# Mutating a minibinder against a DUF6950 protein

The target was a DUF6950 domain-containing protein from Alphaproteobacteria.

Target sequence: MLDRRDAAQAAIDRFKDQPMVFGKNDCARMVAFVLRKRGHRPQLGKAGTYSNALGAQRALKRSGYESLADALDALGLQRIAPAAALPADIIMVPGEGSFGGALQVAVGNGRTLGYHQDLEGAEILMPIEFVAAWRT

Starting binder sequence: SLKALGLTEEELEKMSAEELMDFLVEMAENIEKYEDSEEFFEKAFEIIAIFGKKDKSPEARQQAFILSFLFSLLYDPN

Co-folded model of the target and the binder:
């Protein structure tokens, strides 16, 4: 498990300036990478946090839509005020359309690592509007 | 035992987005059996990447991101 600064720096080293490639370098992989570096491991098995998050996705697949925010909640991550985010915490900013915004990784001093539709890959951003945040 | 593990990139590229998503869900349901299999996870990410080329709708992408997220929590290639 890395401390918060080292986890944030590892995410910068891995994802910043790398082209977005769906399924290889994207926001889902970036957030999962940070969670792993912060020591988060889903519990496998029928009643574990992995099964809860998978169950939420499967229900959405069959009966409607559910956002990445709901997956983070199902994993048991604690919601926090975005202003209280520390390095390596996950931040959601307003994003494209009805999916509840874009996920980014806090890197300190009001800065985040994130993808944006006008950028080729993950960049350091200074968002001014926030939807949600989760403690890692 | 999973059919997806025996499919080549060329075979996967001929499949529909719906078929690819069905493979991903099946793989996620069987993850405990393959927890230590590098081949399993690399195939899953290959399928996710191909799926993303075939269905660019926001809804489809959100579902694929959730699965990519879950697989990525269990597998670190580095």
């Amino acid at each position: 498990m890395l401390d918060r600064r080292d986890a944030a720096q590892a995410a910068i080293d891995r994802f910043k300036d790398q082209p977005m490639v769906f399924g290889k370098n994207d926001c889902a992989r970036m957030v999962a990478f940070v969670l792993r570096k912060r020591g988060h491991r889903p519990q496998l098995g029928k009643a574990g946090t992995y099964s809860n998050a998978l169950g939420a996705q499967r229900a959405l697949k069959r009966s409607g839509y559910e956002s990445l925010a709901d997956a983070l909640d199902a994993l048991g991550l604690q919601r926090i005020a975005p202003a209280a985010a520390l390095p390596a915490d996950i931040i959601m900013v307003p994003g494209e359309g009805s999916f509840g915004g874009a996920l980014q990784v806090a890197v300190g001093n009001g800065r985040t690592l994130g993808y944006h539709q006008d950028l080729e890959g993950a960049e350091i951003l200074m968002p001014i509007e926030f939807v949600a945040a989760w403690r890692t | 035992s999973l059919k997806a593990l025996g499919l080549t990139e060329e075979e996967l590229e001929k499949m529909s987005a719906e078929e690819l998503m069905d493979f991903l869900v099946e793989m996620a349901e069987n993850i405990e059996k393959y927890e230590d299999s590098e081949e399993f996870f690399e195939k899953a990410f290959e399928i996710i990447a191909i799926f993303g080329k075939k269905d660019k709708s926001p809804e489809a992408r959100q579902q694929a991101f959730i699965l990519s997220f879950l697989f990525s929590l269990l597998y670190d290639p580095n």

All structures were modelled, so every binding effect described here is a prediction rather than a measurement.

## 1. D22W/Q63F/F65N

When D22W/Q63F/F65N was applied, binding was predicted to weaken. In binder helix 4, Phe65 had rested against target Phe22, Asp26, Cys27 and Ala28, whereas the smaller, polar asparagine reached only Phe22. Neither new aromatic side chain found a steady partner, and the binder shifted, breaking its Glu29 salt bridge to target Arg58. No single mutation could be blamed. The starting design remained the reference, the best design so far.

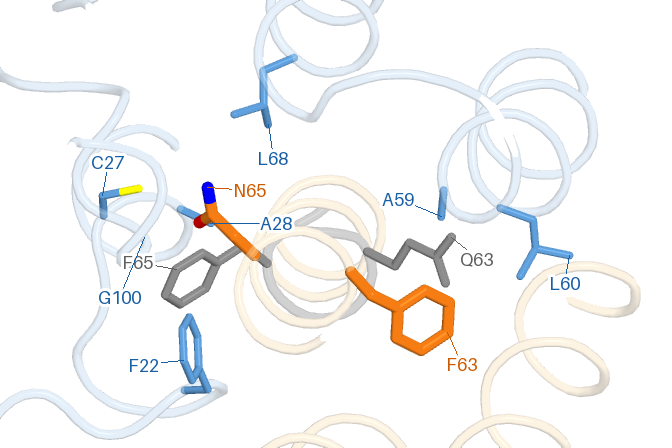
F65N and Q63F, with old side chains gray, new ones orange and target residues blue, including Phe22, Cys27 and Ala28. Here and below, any dashes link polar atoms that lie close in one sampled model; the text counts only contacts that most of the models share.

## 2. S72G

S72G was flagged for a large predicted affinity gain. Ser72, in binder helix 4, had hydrogen-bonded to target Arg29, while glycine only grazed Arg29, Ala32 and Arg36. Elsewhere, binder Ser68 gained a hydrogen bond to target Asp26, and binder Phe45 reached target Gly23. Removing the side chain probably let the helix settle more comfortably against the target. This variant became the reference.

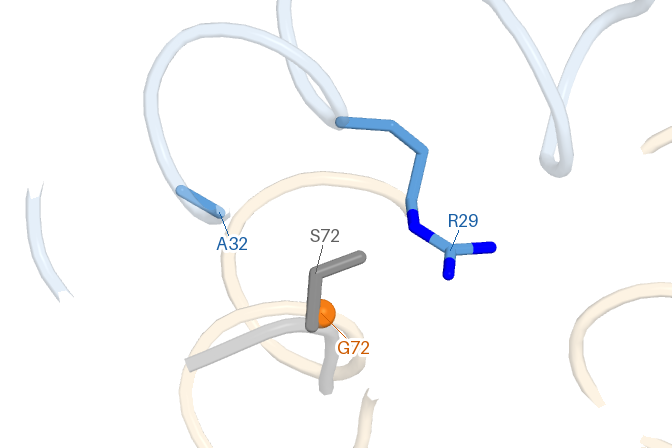
S72G beside target Arg29 and Ala32.

## 3. A64E

Introducing A64E left predicted affinity about the same. Ala64, in binder helix 4, had no steady partner, and glutamate brought a negative charge close to target Asp26. New hydrogen bonds from binder helix 2 to target Tyr50 and Gly45 may have offset that repulsion. The mutation was not kept.

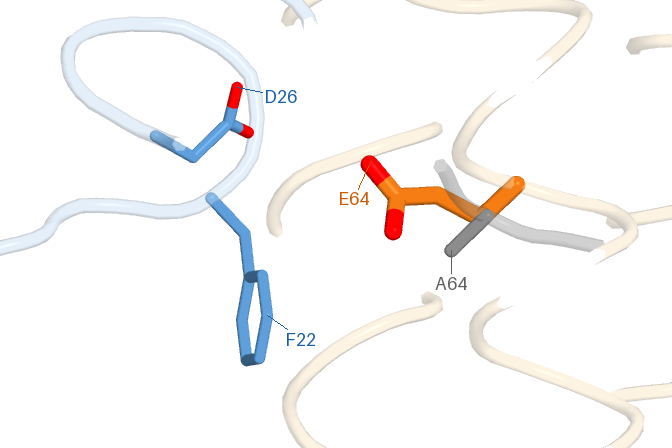
A64E with target Phe22 and Asp26.

## 4. D76W

With D76W in place, the target was predicted to be engaged far worse than by the reference. The binder's loop residue Asp76 had formed salt bridges with target Arg14 and Arg29. Tryptophan instead lay against target Ala32, Arg36, Arg41 and Pro42. Its broad surface apparently could not replace a negative charge in this arginine-rich region, and aspartate stayed.

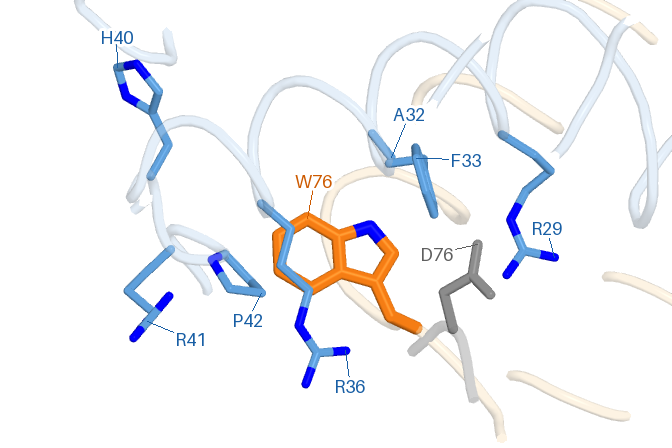
D76W among target residues including Arg29, Ala32, Arg36, Arg41 and Pro42.

## 5. Y75F

Y75F yielded a binder predicted to be roughly equivalent to the reference. At this binder loop position, both tyrosine and phenylalanine only brushed target Arg29 and Arg36. The two differ by a hydroxyl group, which therefore seemed to contribute little. The reference kept its tyrosine.

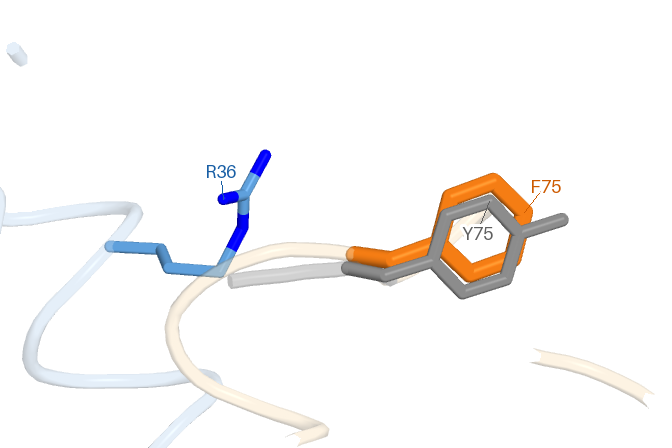
Y75F near target Arg36.

## 6. Y75Q

When Y75Q was applied, binding was expected to weaken sharply. Glutamine made the same faint contacts as tyrosine, but neighbouring binder Asp76 lost its salt bridges to target Arg14 and Arg29, and binder Asn78 also left Arg14. Since phenylalanine had been tolerated, an aromatic ring here probably helped position the binder's tail. The variant was dropped.

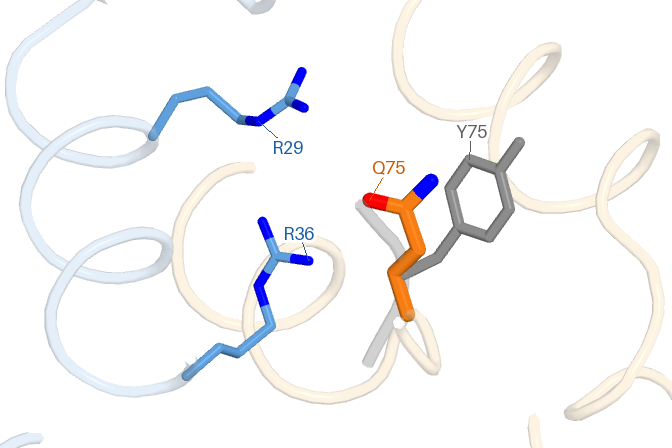
Y75Q with target Arg29 and Arg36.

## 7. G72A

G72A drew a flag for a large predicted affinity loss. The added methyl group in binder helix 4 pressed against target Arg29, which glycine had only skimmed. Contacts with target Ser98, Met20 and Arg14 disappeared as others formed at Leu54 and Arg58. With serine and alanine both faring much worse, even a small side chain seemed to disturb the fit. Glycine stayed.

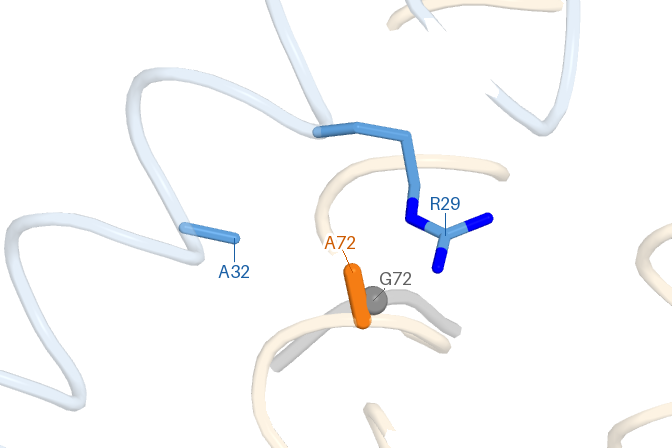
G72A next to target Arg29 and Ala32.

## 8. E32K/F45I/L70Y

Introducing E32K/F45I/L70Y lowered predicted affinity. In binder helix 2, lysine lost the contact that Glu32 had made with target Leu44. In helix 3, isoleucine kept Phe45's contact with target Arg29 but exchanged Gly23 for Lys24. In helix 4, tyrosine reached target Ala71, whereas leucine had lacked a steady partner. These effects could not be separated, and none of the mutations was kept.

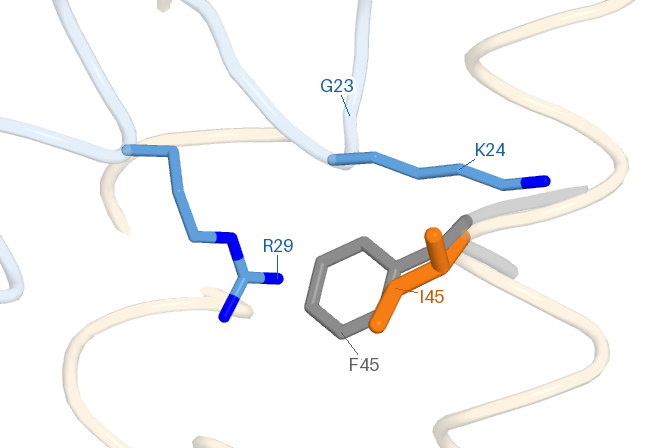
F45I with target Gly23, Lys24 and Arg29.

## 9. S68Y

With S68Y in place, predicted binding was far worse than for the reference. Ser68, in binder helix 4, had hydrogen-bonded to target Asp26. Tyrosine kept such a bond, added another to the target's Gly23 backbone and touched more of the surrounding surface. However, binder Phe45 and Ile48 both lost target Gly23, suggesting that the bulky ring crowded out its neighbours. Serine stayed.

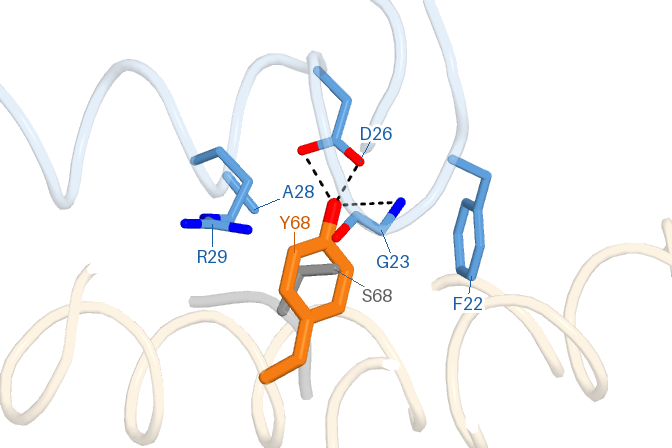
S68Y amid target Phe22, Gly23, Asp26, Ala28 and Arg29.

## 10. N30V

N30V, applied to the reference, gave about the same predicted affinity. Neither asparagine nor valine at this position in binder helix 2 touched the target consistently, which may explain the tolerance. Some contacts elsewhere lapsed without evident cost, including the salt bridge from binder Asp76 to target Arg14. The reference was unchanged.

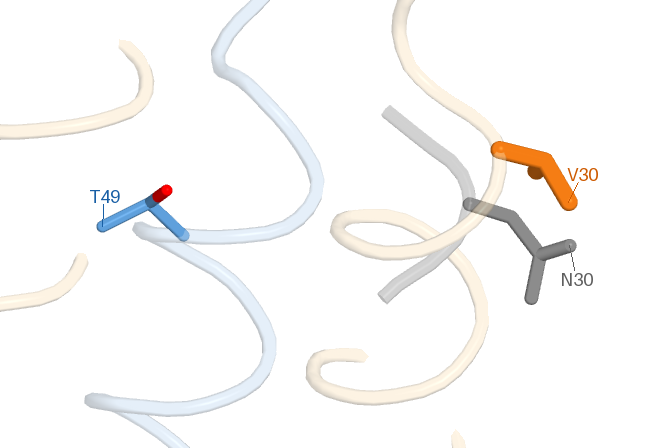
N30V shown with target Thr49.

## 11. F65E

When F65E was applied, binding was predicted to persist essentially unchanged. Binder Phe65 had covered a broad target patch including Met20, Phe22, Ala28 and Phe99. Glutamate touched only target Leu68, while binder Glu32 gained a hydrogen bond to the target's Gly45 backbone. The contacts did not explain why losing so much packing cost so little. The mutation was not carried forward.

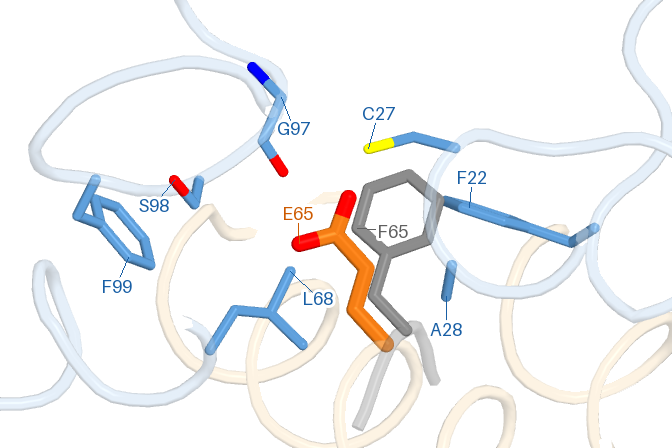
F65E with target residues including Phe22, Ala28, Leu68 and Phe99.

## 12. R61L

R61L was flagged for a predicted affinity gain. In binder helix 4, leucine lay against target Phe22 and Ser98, just as arginine had. Binder Gln62 also reached target Ser63, and binder Asp76 reached target Arg36. A compact hydrophobic side chain may have suited the target's phenylalanine ring better than a flexible, charged one. This variant, carrying R61L/S72G, became the reference.

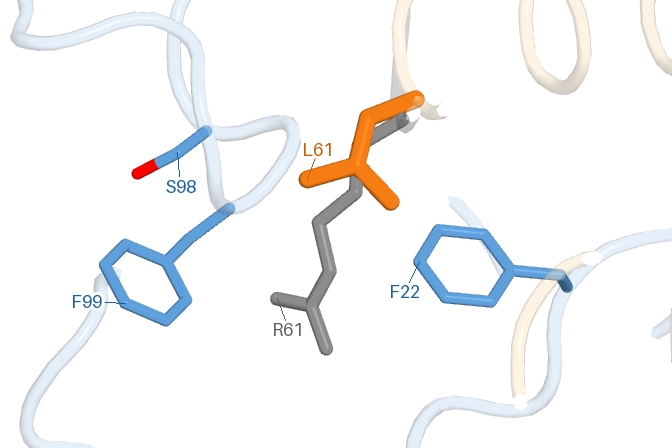
R61L beside target Phe22, Ser98 and Phe99.

## 13. F45L

Introducing F45L greatly lowered predicted affinity. Phe45, in binder helix 3, had spanned target Gly23 and Arg29, but leucine scarcely reached either. Binder Ile48 also lost target Gly23, and binder Phe69 traded target Ala32 for Ala28. Hydrophobicity alone seemed insufficient without the ring's reach and flat face, and phenylalanine stayed.

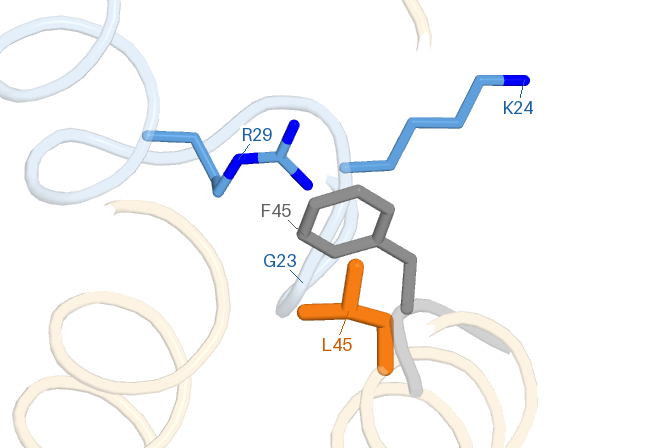
F45L near target Gly23, Lys24 and Arg29.

## 14. N78D

With N78D in place, the modelled hold on the target was far weaker than the reference's. Asn78, the binder's last residue, had rested against target Arg14. Aspartate turned that contact into a salt bridge and kept the backbone hydrogen bond to target Lys37. These contacts did not account for the loss, although extra negative charge near binder Asp76 might have been costly. Asparagine stayed.

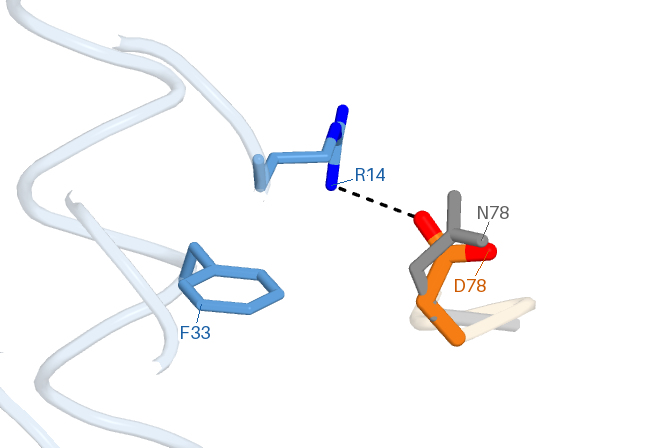
N78D with target Arg14 and Phe33.

## 15. M21L/E32H/F45Y

M21L/E32H/F45Y yielded a binder predicted to be much looser. In binder helix 2, leucine retained little of Met21's contact with target Arg58, and histidine lost Glu32's faint contact with target Leu44. Binder Tyr45 kept target Arg29 but lost Gly23. That echoed the other replacements of Phe45, though this variant did not isolate the cause. The reference stood.

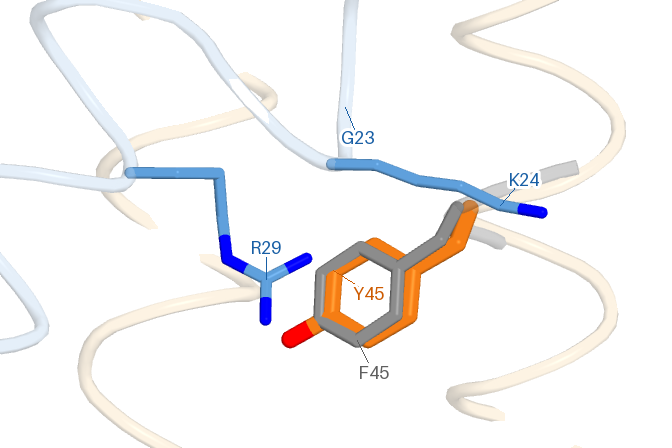
F45Y beside target Gly23, Lys24 and Arg29.

## 16. E35Q/F65L/L67Y

When E35Q/F65L/L67Y was applied, binding was predicted to strengthen. In binder helix 4, Leu67 had touched target Leu54, whereas tyrosine lay against target Arg58 and hydrogen-bonded to it, a pairing suited to a ring bearing a hydroxyl. Binder Leu65 covered less than phenylalanine but retained target Phe22, Asp26, Cys27 and Ala28. In a binder loop, Gln35 gave up glutamate's contact with target Leu44 and merely grazed Ala47. The tyrosine was a plausible contributor, but no mutation could be credited alone, and all three were kept.

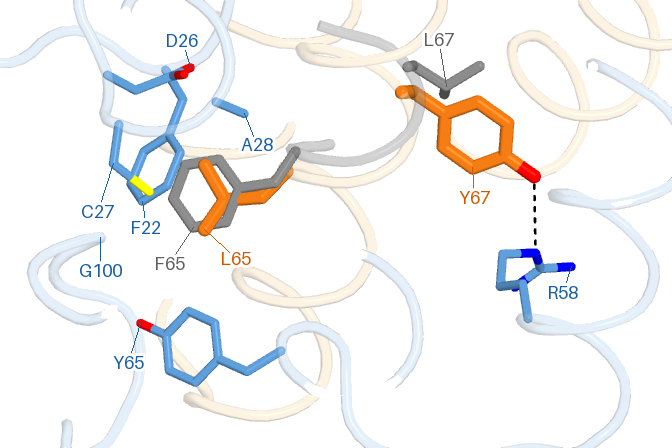
F65L and L67Y with target residues including Phe22, Asp26, Cys27, Ala28 and Arg58.

## The final design and what this target wants

The best design carried E35Q/R61L/F65L/L67Y/S72G and was predicted to bind far better than the start, with a confidently modelled interface.

Final binder sequence: SLKALGLTEEELEKMSAEELMDFLVEMAENIEKYQDSEEFFEKAFEIIAIFGKKDKSPEALQQALIYSFLFGLLYDPN

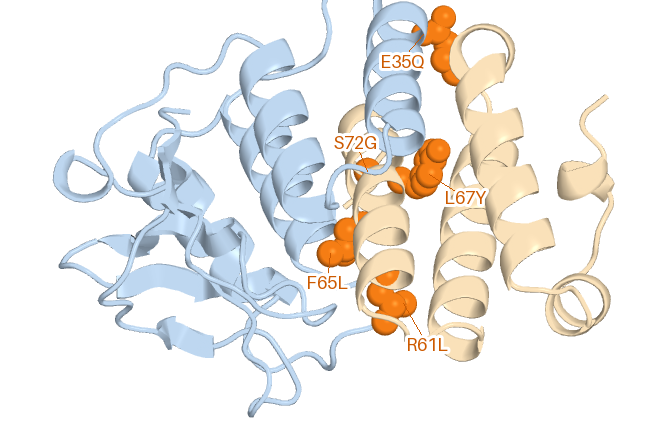
The whole final complex, with the target pale blue, the binder pale orange and side chains that differ from the start as orange spheres.

The predictions favored a closely seated binder helix 4. Its Ile66, Phe69, Leu70, Leu73 and Leu74 met a largely hydrophobic target surface, although none was mutated alone. Along that helix, the models preferred leucine at 61, a small hydrogen-bonding serine at 68 and, strongly, glycine at 72. Leu65 and Tyr67 belonged to a favorable combination, but position 65 also tolerated glutamate.

Elsewhere on the binder, the predictions favored phenylalanine at 45 against target Gly23 and Arg29, an aromatic ring at 75, aspartate at 76 facing target Arg14 and Arg29, and neutral asparagine at 78. They argued against adding a side chain at 72, bulk at 68 or negative charge at 78, and against removing the rings at 45 and 75 or the charge at 76.